Nanobody edits against 3-demethylubiquinone-9 3-methyltransferase

Target, from Hyphomicrobiales (possibly a single domain of the protein): MKVLANIDFDGDCREAFTSYAEIVGGEIKAMISHRDMPGMAGDVQEDQKDRIIHAWIDIGDQALMGQDMQDFSGRKGMGVTVAADTKDEAKRIFDALADGGSVQIPFGEQPWSKGFGLLNDRWGVTWVIDTADAA

Starting nanobody (VHH, 118 residues): EVQLQASGGGLVQPGGSLRLSCAASGITGPPIYSSWYRQAPGKQREVVATIFANGIIVYQDSVEGRFTISRDMAKNTVYLQMNSLKPEDTAVYFCNAMVIGSDEKEYWGQGTQVTVSS

The site lay across target strands bearing Lys29, Ile32, Ile53, His54, Trp56 and Gln67, and took in a loop running from Met37 to Gly42. The binder met it with CDR2, parts of CDR1 and CDR3, and nearby framework. Numbering is sequential along each chain and follows no antibody scheme.

All structures were predicted and all outcomes inferred from them, with nothing measured. Each step edited the binder and was compared with the incumbent, the best design up to that point.

Step 1 made I56R in CDR2, and binding was predicted to be better. Ile56 had simply rested against target Ile53. Arginine kept that contact and added hydrogen bonds to target Gln67 and the backbone of target Asp68. Its long stem and polar tip probably suited a spot where a nonpolar surface bordered polar groups. This design became the incumbent.

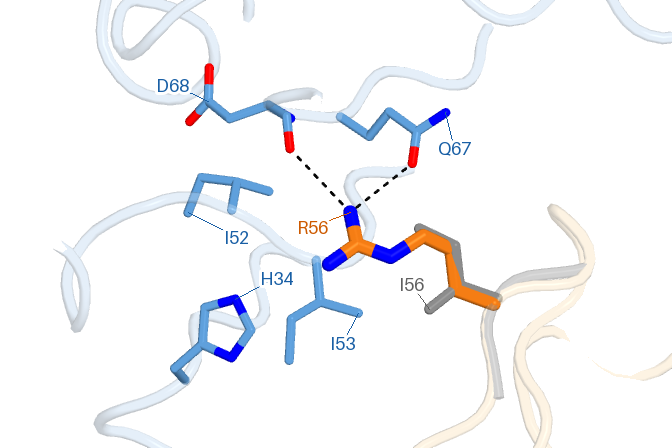
I56R near target Ile53, Gln67 and Asp68, with the old side chain gray, the new one orange and target residues blue. In every panel, a dashed line is a polar contact in that particular model; some don't hold up in repeat predictions, and the text doesn't count them.

With F52L in CDR2, step 2 was expected to grip the target far more loosely than the incumbent. Phe52 had lain against target Ile32, Met37, Ile53 and His54, whereas leucine reached only Ile53. Hydrogen bonds from binder Asn54, Tyr59 and Asp61 to target His54, Ala41 and Gly42, respectively, also disappeared. The ring may have been helping to seat the rest of the interface.

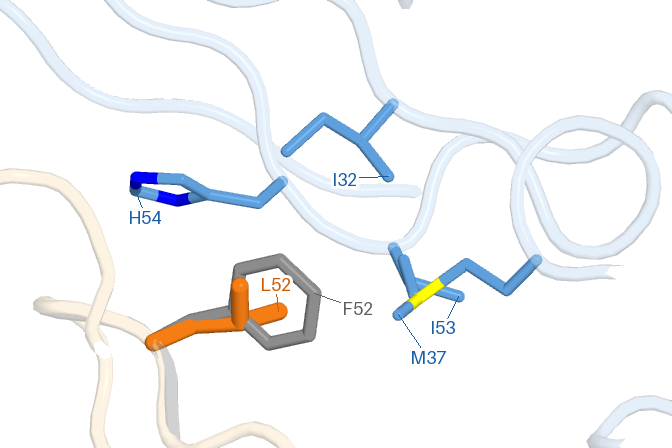
F52L among target Ile32, Met37, Ile53 and His54.

Step 3 tried I32P in CDR1, and the computed verdict was destabilizing for binding. The binder's Ile32 had touched target Lys29 and Trp56, and proline retained only Trp56. Shorter reach or a more constrained loop could have been responsible.

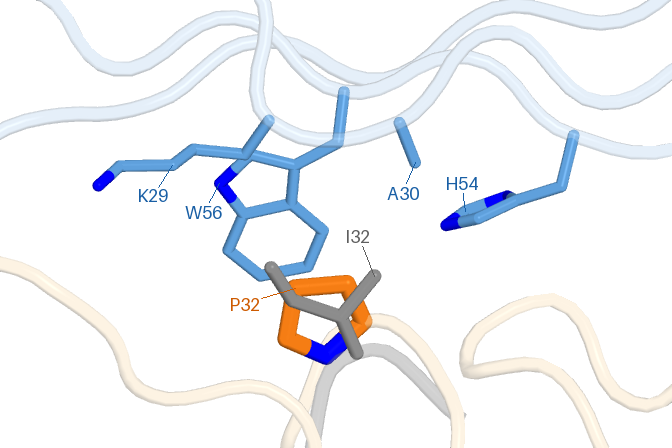
I32P beside target Lys29 and Trp56.

When step 4 made N54L in CDR2, predicted binding was poorer. Asn54 had hydrogen-bonded to target His54 and the backbone of target Ile53. Leucine replaced those bonds with packing against target Asn6, His54 and Met65. A branched, wholly nonpolar side chain may have fitted badly in these partly polar surroundings.

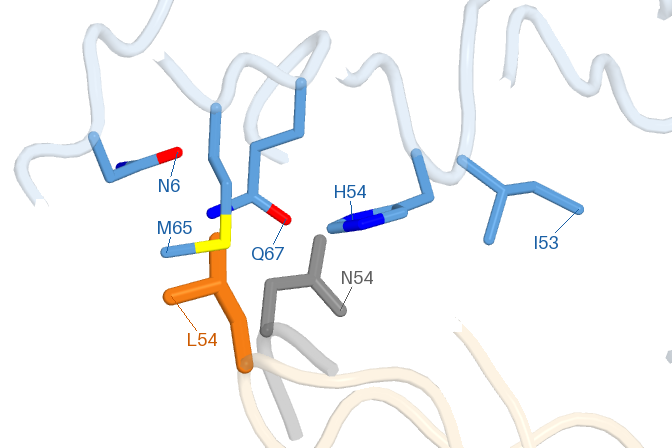
N54L with target Asn6, Ile53, His54 and Met65.

Once step 5 put E104S into CDR3, the modelled grip was looser than the incumbent's. Glu104 had sat near the like-charged target Glu27, and serine removed that pairing and touched target Lys29. However, the backbone hydrogen bond between binder Tyr59 and target Ala41 was lost. Glutamate's charge may also have been useful near the lysine, although the contacts left the cause uncertain.

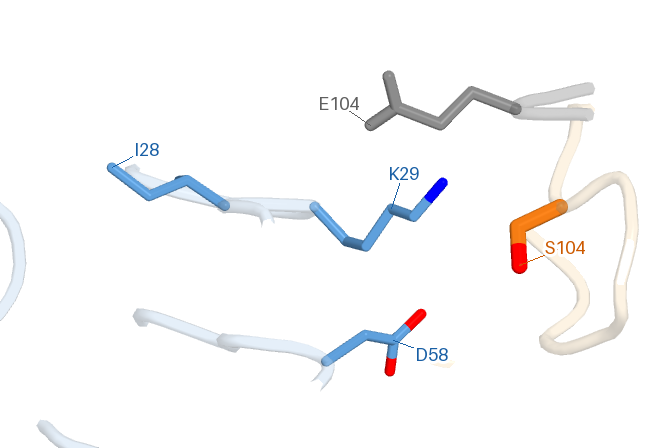
E104S near target Ile28, Lys29 and Asp58.

The edit in step 6 was N54F, predicted to be strongly destabilizing for binding. In place of the binder asparagine's hydrogen bonds to target Ile53 and His54, there were no trustworthy contacts to read, because the variant could not be placed reliably. A rigid aromatic ring was plausibly too bulky here.

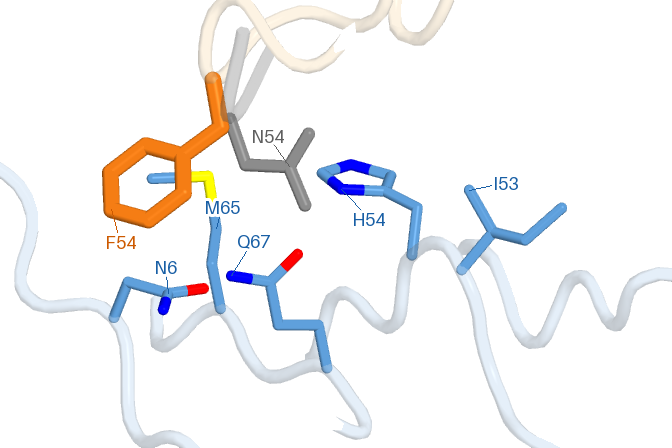
N54F with target Asn6, Ile53, His54, Met65 and Gln67.

With F52W in step 7, binding was expected to be much poorer. The prediction did not settle on a dependable arrangement of the complex. Tryptophan is aromatic too, but its larger double ring may not have fitted the space Phe52 occupied among target Ile32, Met37, Ile53 and His54.

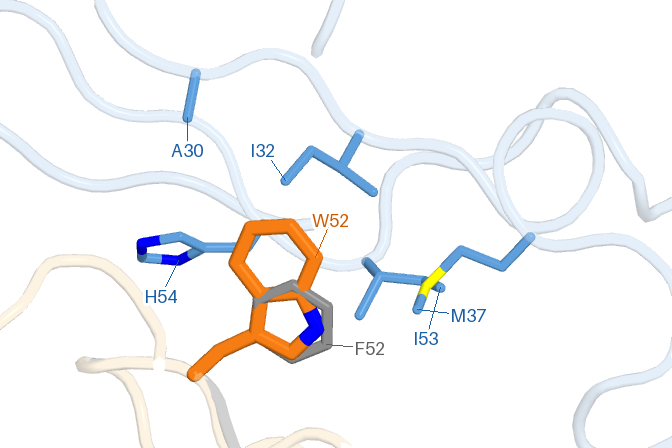
F52W laid onto the earlier design's pose, near target Ile32, Met37, Ile53 and His54.

Step 8 combined Y59K in CDR2 with G101L in CDR3, and the binder was expected to hold on less tightly. Lys59 kept the backbone hydrogen bond that Tyr59 had made with target Ala41, and binder position 101 had no stable target contact before or after. The contacts did not explain the decline, and neither edit could be singled out.

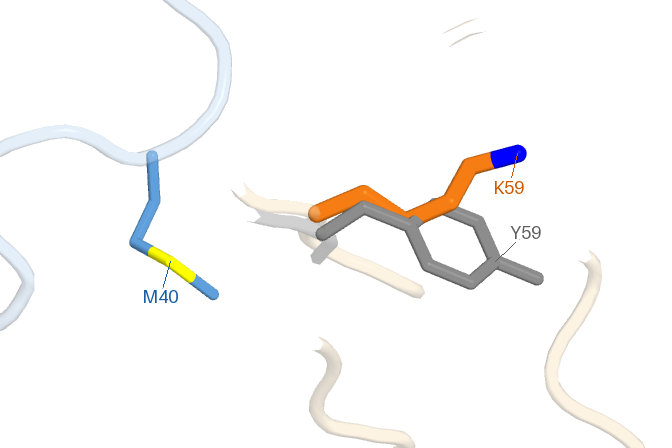
Y59K beside target Met40.

Step 9 introduced F52Y, which was computed to destabilize binding severely. Tyrosine added only a hydroxyl to the binder's ring, yet the complex could no longer be modelled with confidence. The largely nonpolar patch around target Ile32, Met37 and Ile53 may have offered that group neither room nor a partner.

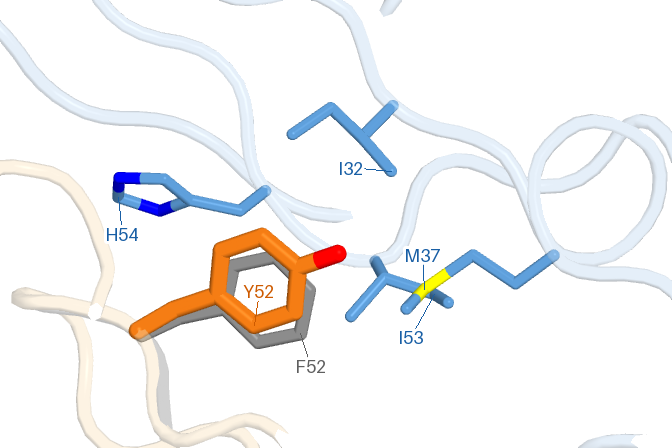
F52Y laid onto the earlier design's pose, among target Ile32, Met37, Ile53 and His54.

When step 10 made N54S, predicted binding was better. Serine gave up the asparagine's hydrogen bonds to target Ile53 and His54 and lay against target Met65. Binder Arg56 now bonded to the Ile53 backbone, while binder Asp61 came near the like-charged target Asp43. A small residue at 54 may have let CDR2 settle so that the arginine could take over the backbone bond. The new incumbent carried I56R and N54S.

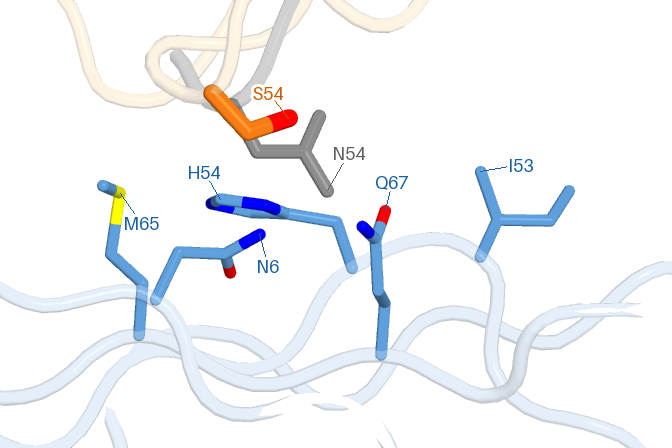
N54S with target Ile53, His54, Met65 and Gln67.

After F52Q in step 11, the predicted hold on the target was far weaker. In this incumbent Phe52 had contacted target Met37, Ile53 and His54, but the glutamine variant gave no reliable placement. Together with leucine, tryptophan and tyrosine, this suggested that the spot needed a flat, nonpolar ring of just phenylalanine's size.

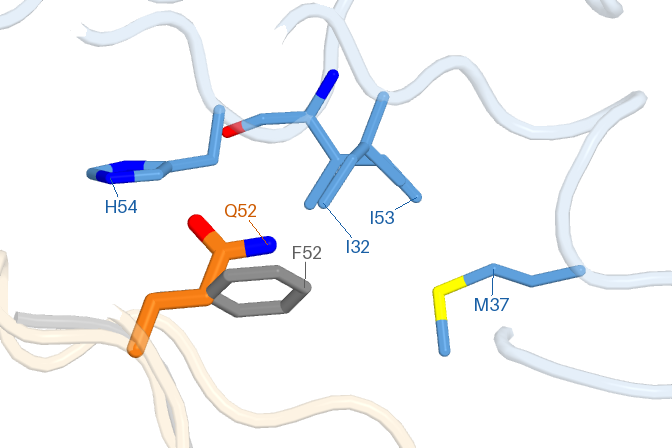
F52Q laid onto the earlier design's pose, beside target Ile32, Met37, Ile53 and His54.

Step 12 tested S54H, and the computed effect on binding was destabilizing. Where serine had touched only target Met65, histidine also met target Asn6, His54 and Gln67 and hydrogen-bonded to target His54 and the Ile53 backbone. Binder Arg56 gained a bond to target His34, but binder Val58 lost touch with target Ala41. The richer contacts may have come at the price of displacing CDR2, consistent with a preference for a small residue at 54.

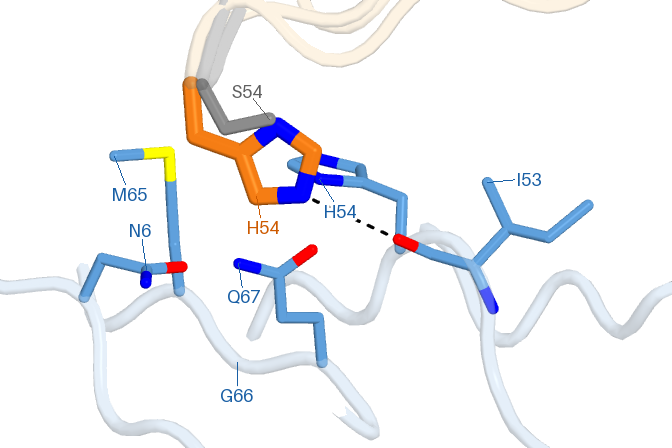
S54H among target Asn6, Ile53, His54, Met65 and Gln67.

With Y33F in CDR1, the step 13 variant was predicted to bind more poorly. Both rings lay against target Ile32, and the variant even gained a salt bridge from binder Glu104 to target Lys29. The contacts gave no explanation for why losing the hydroxyl was unfavorable.

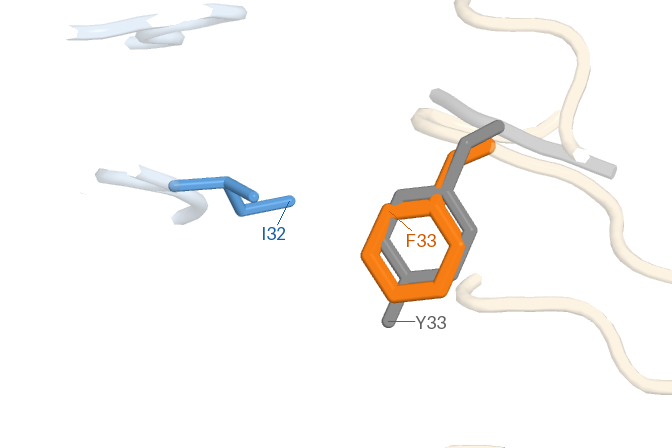
Y33F next to target Ile32.

Once step 14 made A53L and V58L together in CDR2, the expected grip was much looser. Binder Leu53 kept the alanine's contact with target Trp56 and added target Met65, and binder Ile32 picked up target His54. Val58 had nestled among target Met37, Met40, Ala41 and Ile53, but Leu58 kept only Met40 and Ile53. The extra bulk may have shifted the binder against the target loop, though the pairing prevented blaming either edit.

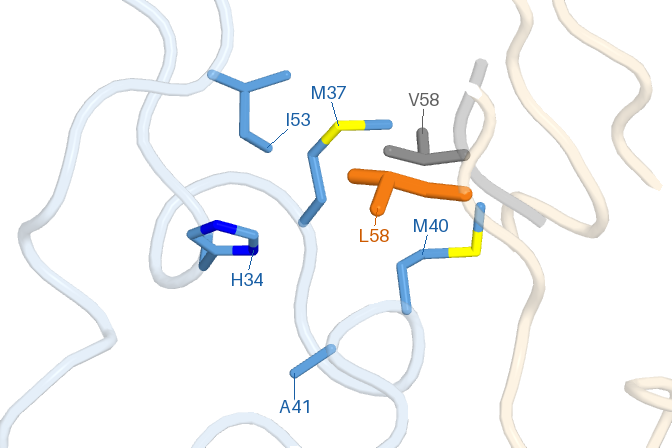
V58L with target Met37, Met40, Ala41 and Ile53.

Step 15 made V58N alone, a change predicted to be heavily destabilizing for binding. No credible bound arrangement emerged. Asparagine is close to valine in size, so the likelier problem was placing a polar amide among the nonpolar target residues Met37, Met40, Ala41 and Ile53.

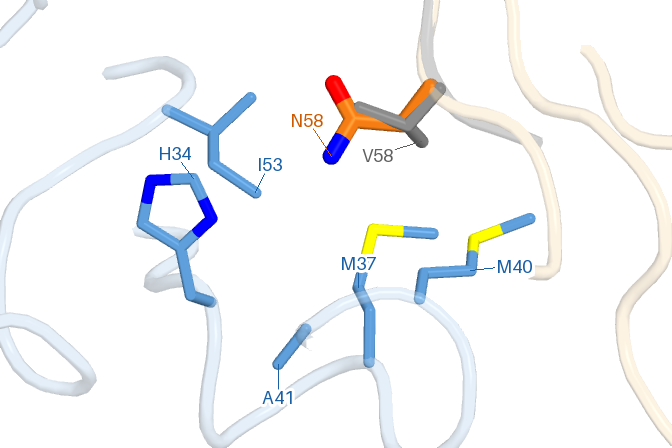
V58N among target Met37, Met40, Ala41 and Ile53.

When step 16 paired P30I in CDR1 with I100A in CDR3, predicted binding was better. Pro30 had made no lasting target contact, and Ile30 only grazed target Leu4 and Trp56. Ala100 stayed against target Trp56, as Ile100 had. The backbone of binder Gly101 gained a hydrogen bond to target Asp58, and binder Asp61 gained packing against target Gly39. A smaller residue at 100 may have let CDR3 approach more closely, but neither edit was tested alone. Both were kept.

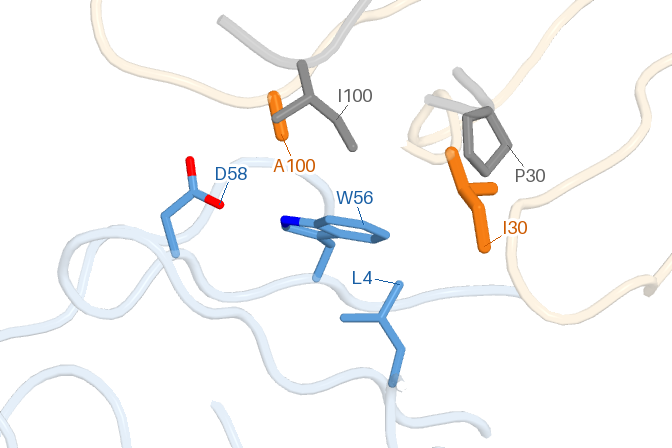
P30I and I100A near target Leu4, Trp56 and Asp58.

The best design overall carried P30I, N54S, I56R and I100A. It was predicted to bind far better than the starting nanobody, with moderate confidence in the modelled interface.

Final sequence: EVQLQASGGGLVQPGGSLRLSCAASGITGIPIYSSWYRQAPGKQREVVATIFASGRIVYQDSVEGRFTISRDMAKNTVYLQMNSLKPEDTAVYFCNAMVAGSDEKEYWGQGTQVTVSS

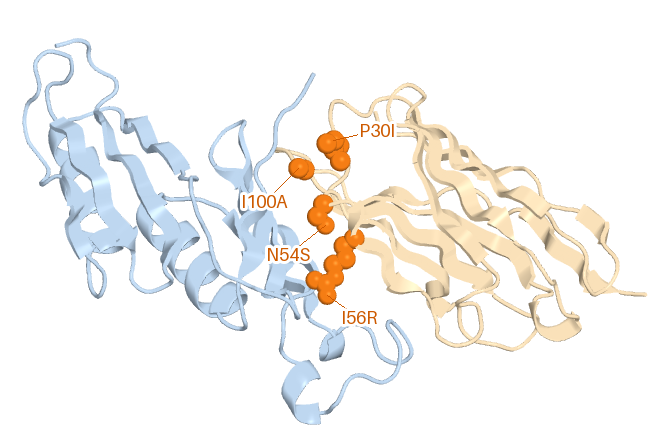
The whole final complex, with the target pale blue, the binder pale orange and side chains that differ from the start as orange spheres.

The predictions favored a binder with a closely fitted nonpolar core in CDR2. That meant phenylalanine at 52, against target Ile32, Ile53 and His54, and compact, nonpolar valine at 58, against target Met37, Met40, Ala41 and Ile53. Beside this core they favored small serine at 54 and arginine at 56, long enough to reach target Gln67 and the backbones of target Ile53 and Asp68.

Around the edges, the favored design covered target Trp56 with binder Ile32, Ala53 and Ala100, kept binder Tyr33 on target Ile32, and paired binder Glu104 with target Lys29. Binder Tyr59 and Asp61 held the target loop through hydrogen bonds to its backbone. Ile30 and Ala100 were supported only as a pair.

The predictions argued against leucine, tryptophan, tyrosine or glutamine at binder position 52, bulky side chains at 54, a polar amide at 58, proline at 32, phenylalanine at 33 and serine at 104. They also disfavored the pairs A53L with V58L and Y59K with G101L. Fit appeared to matter more to this target than added contacts.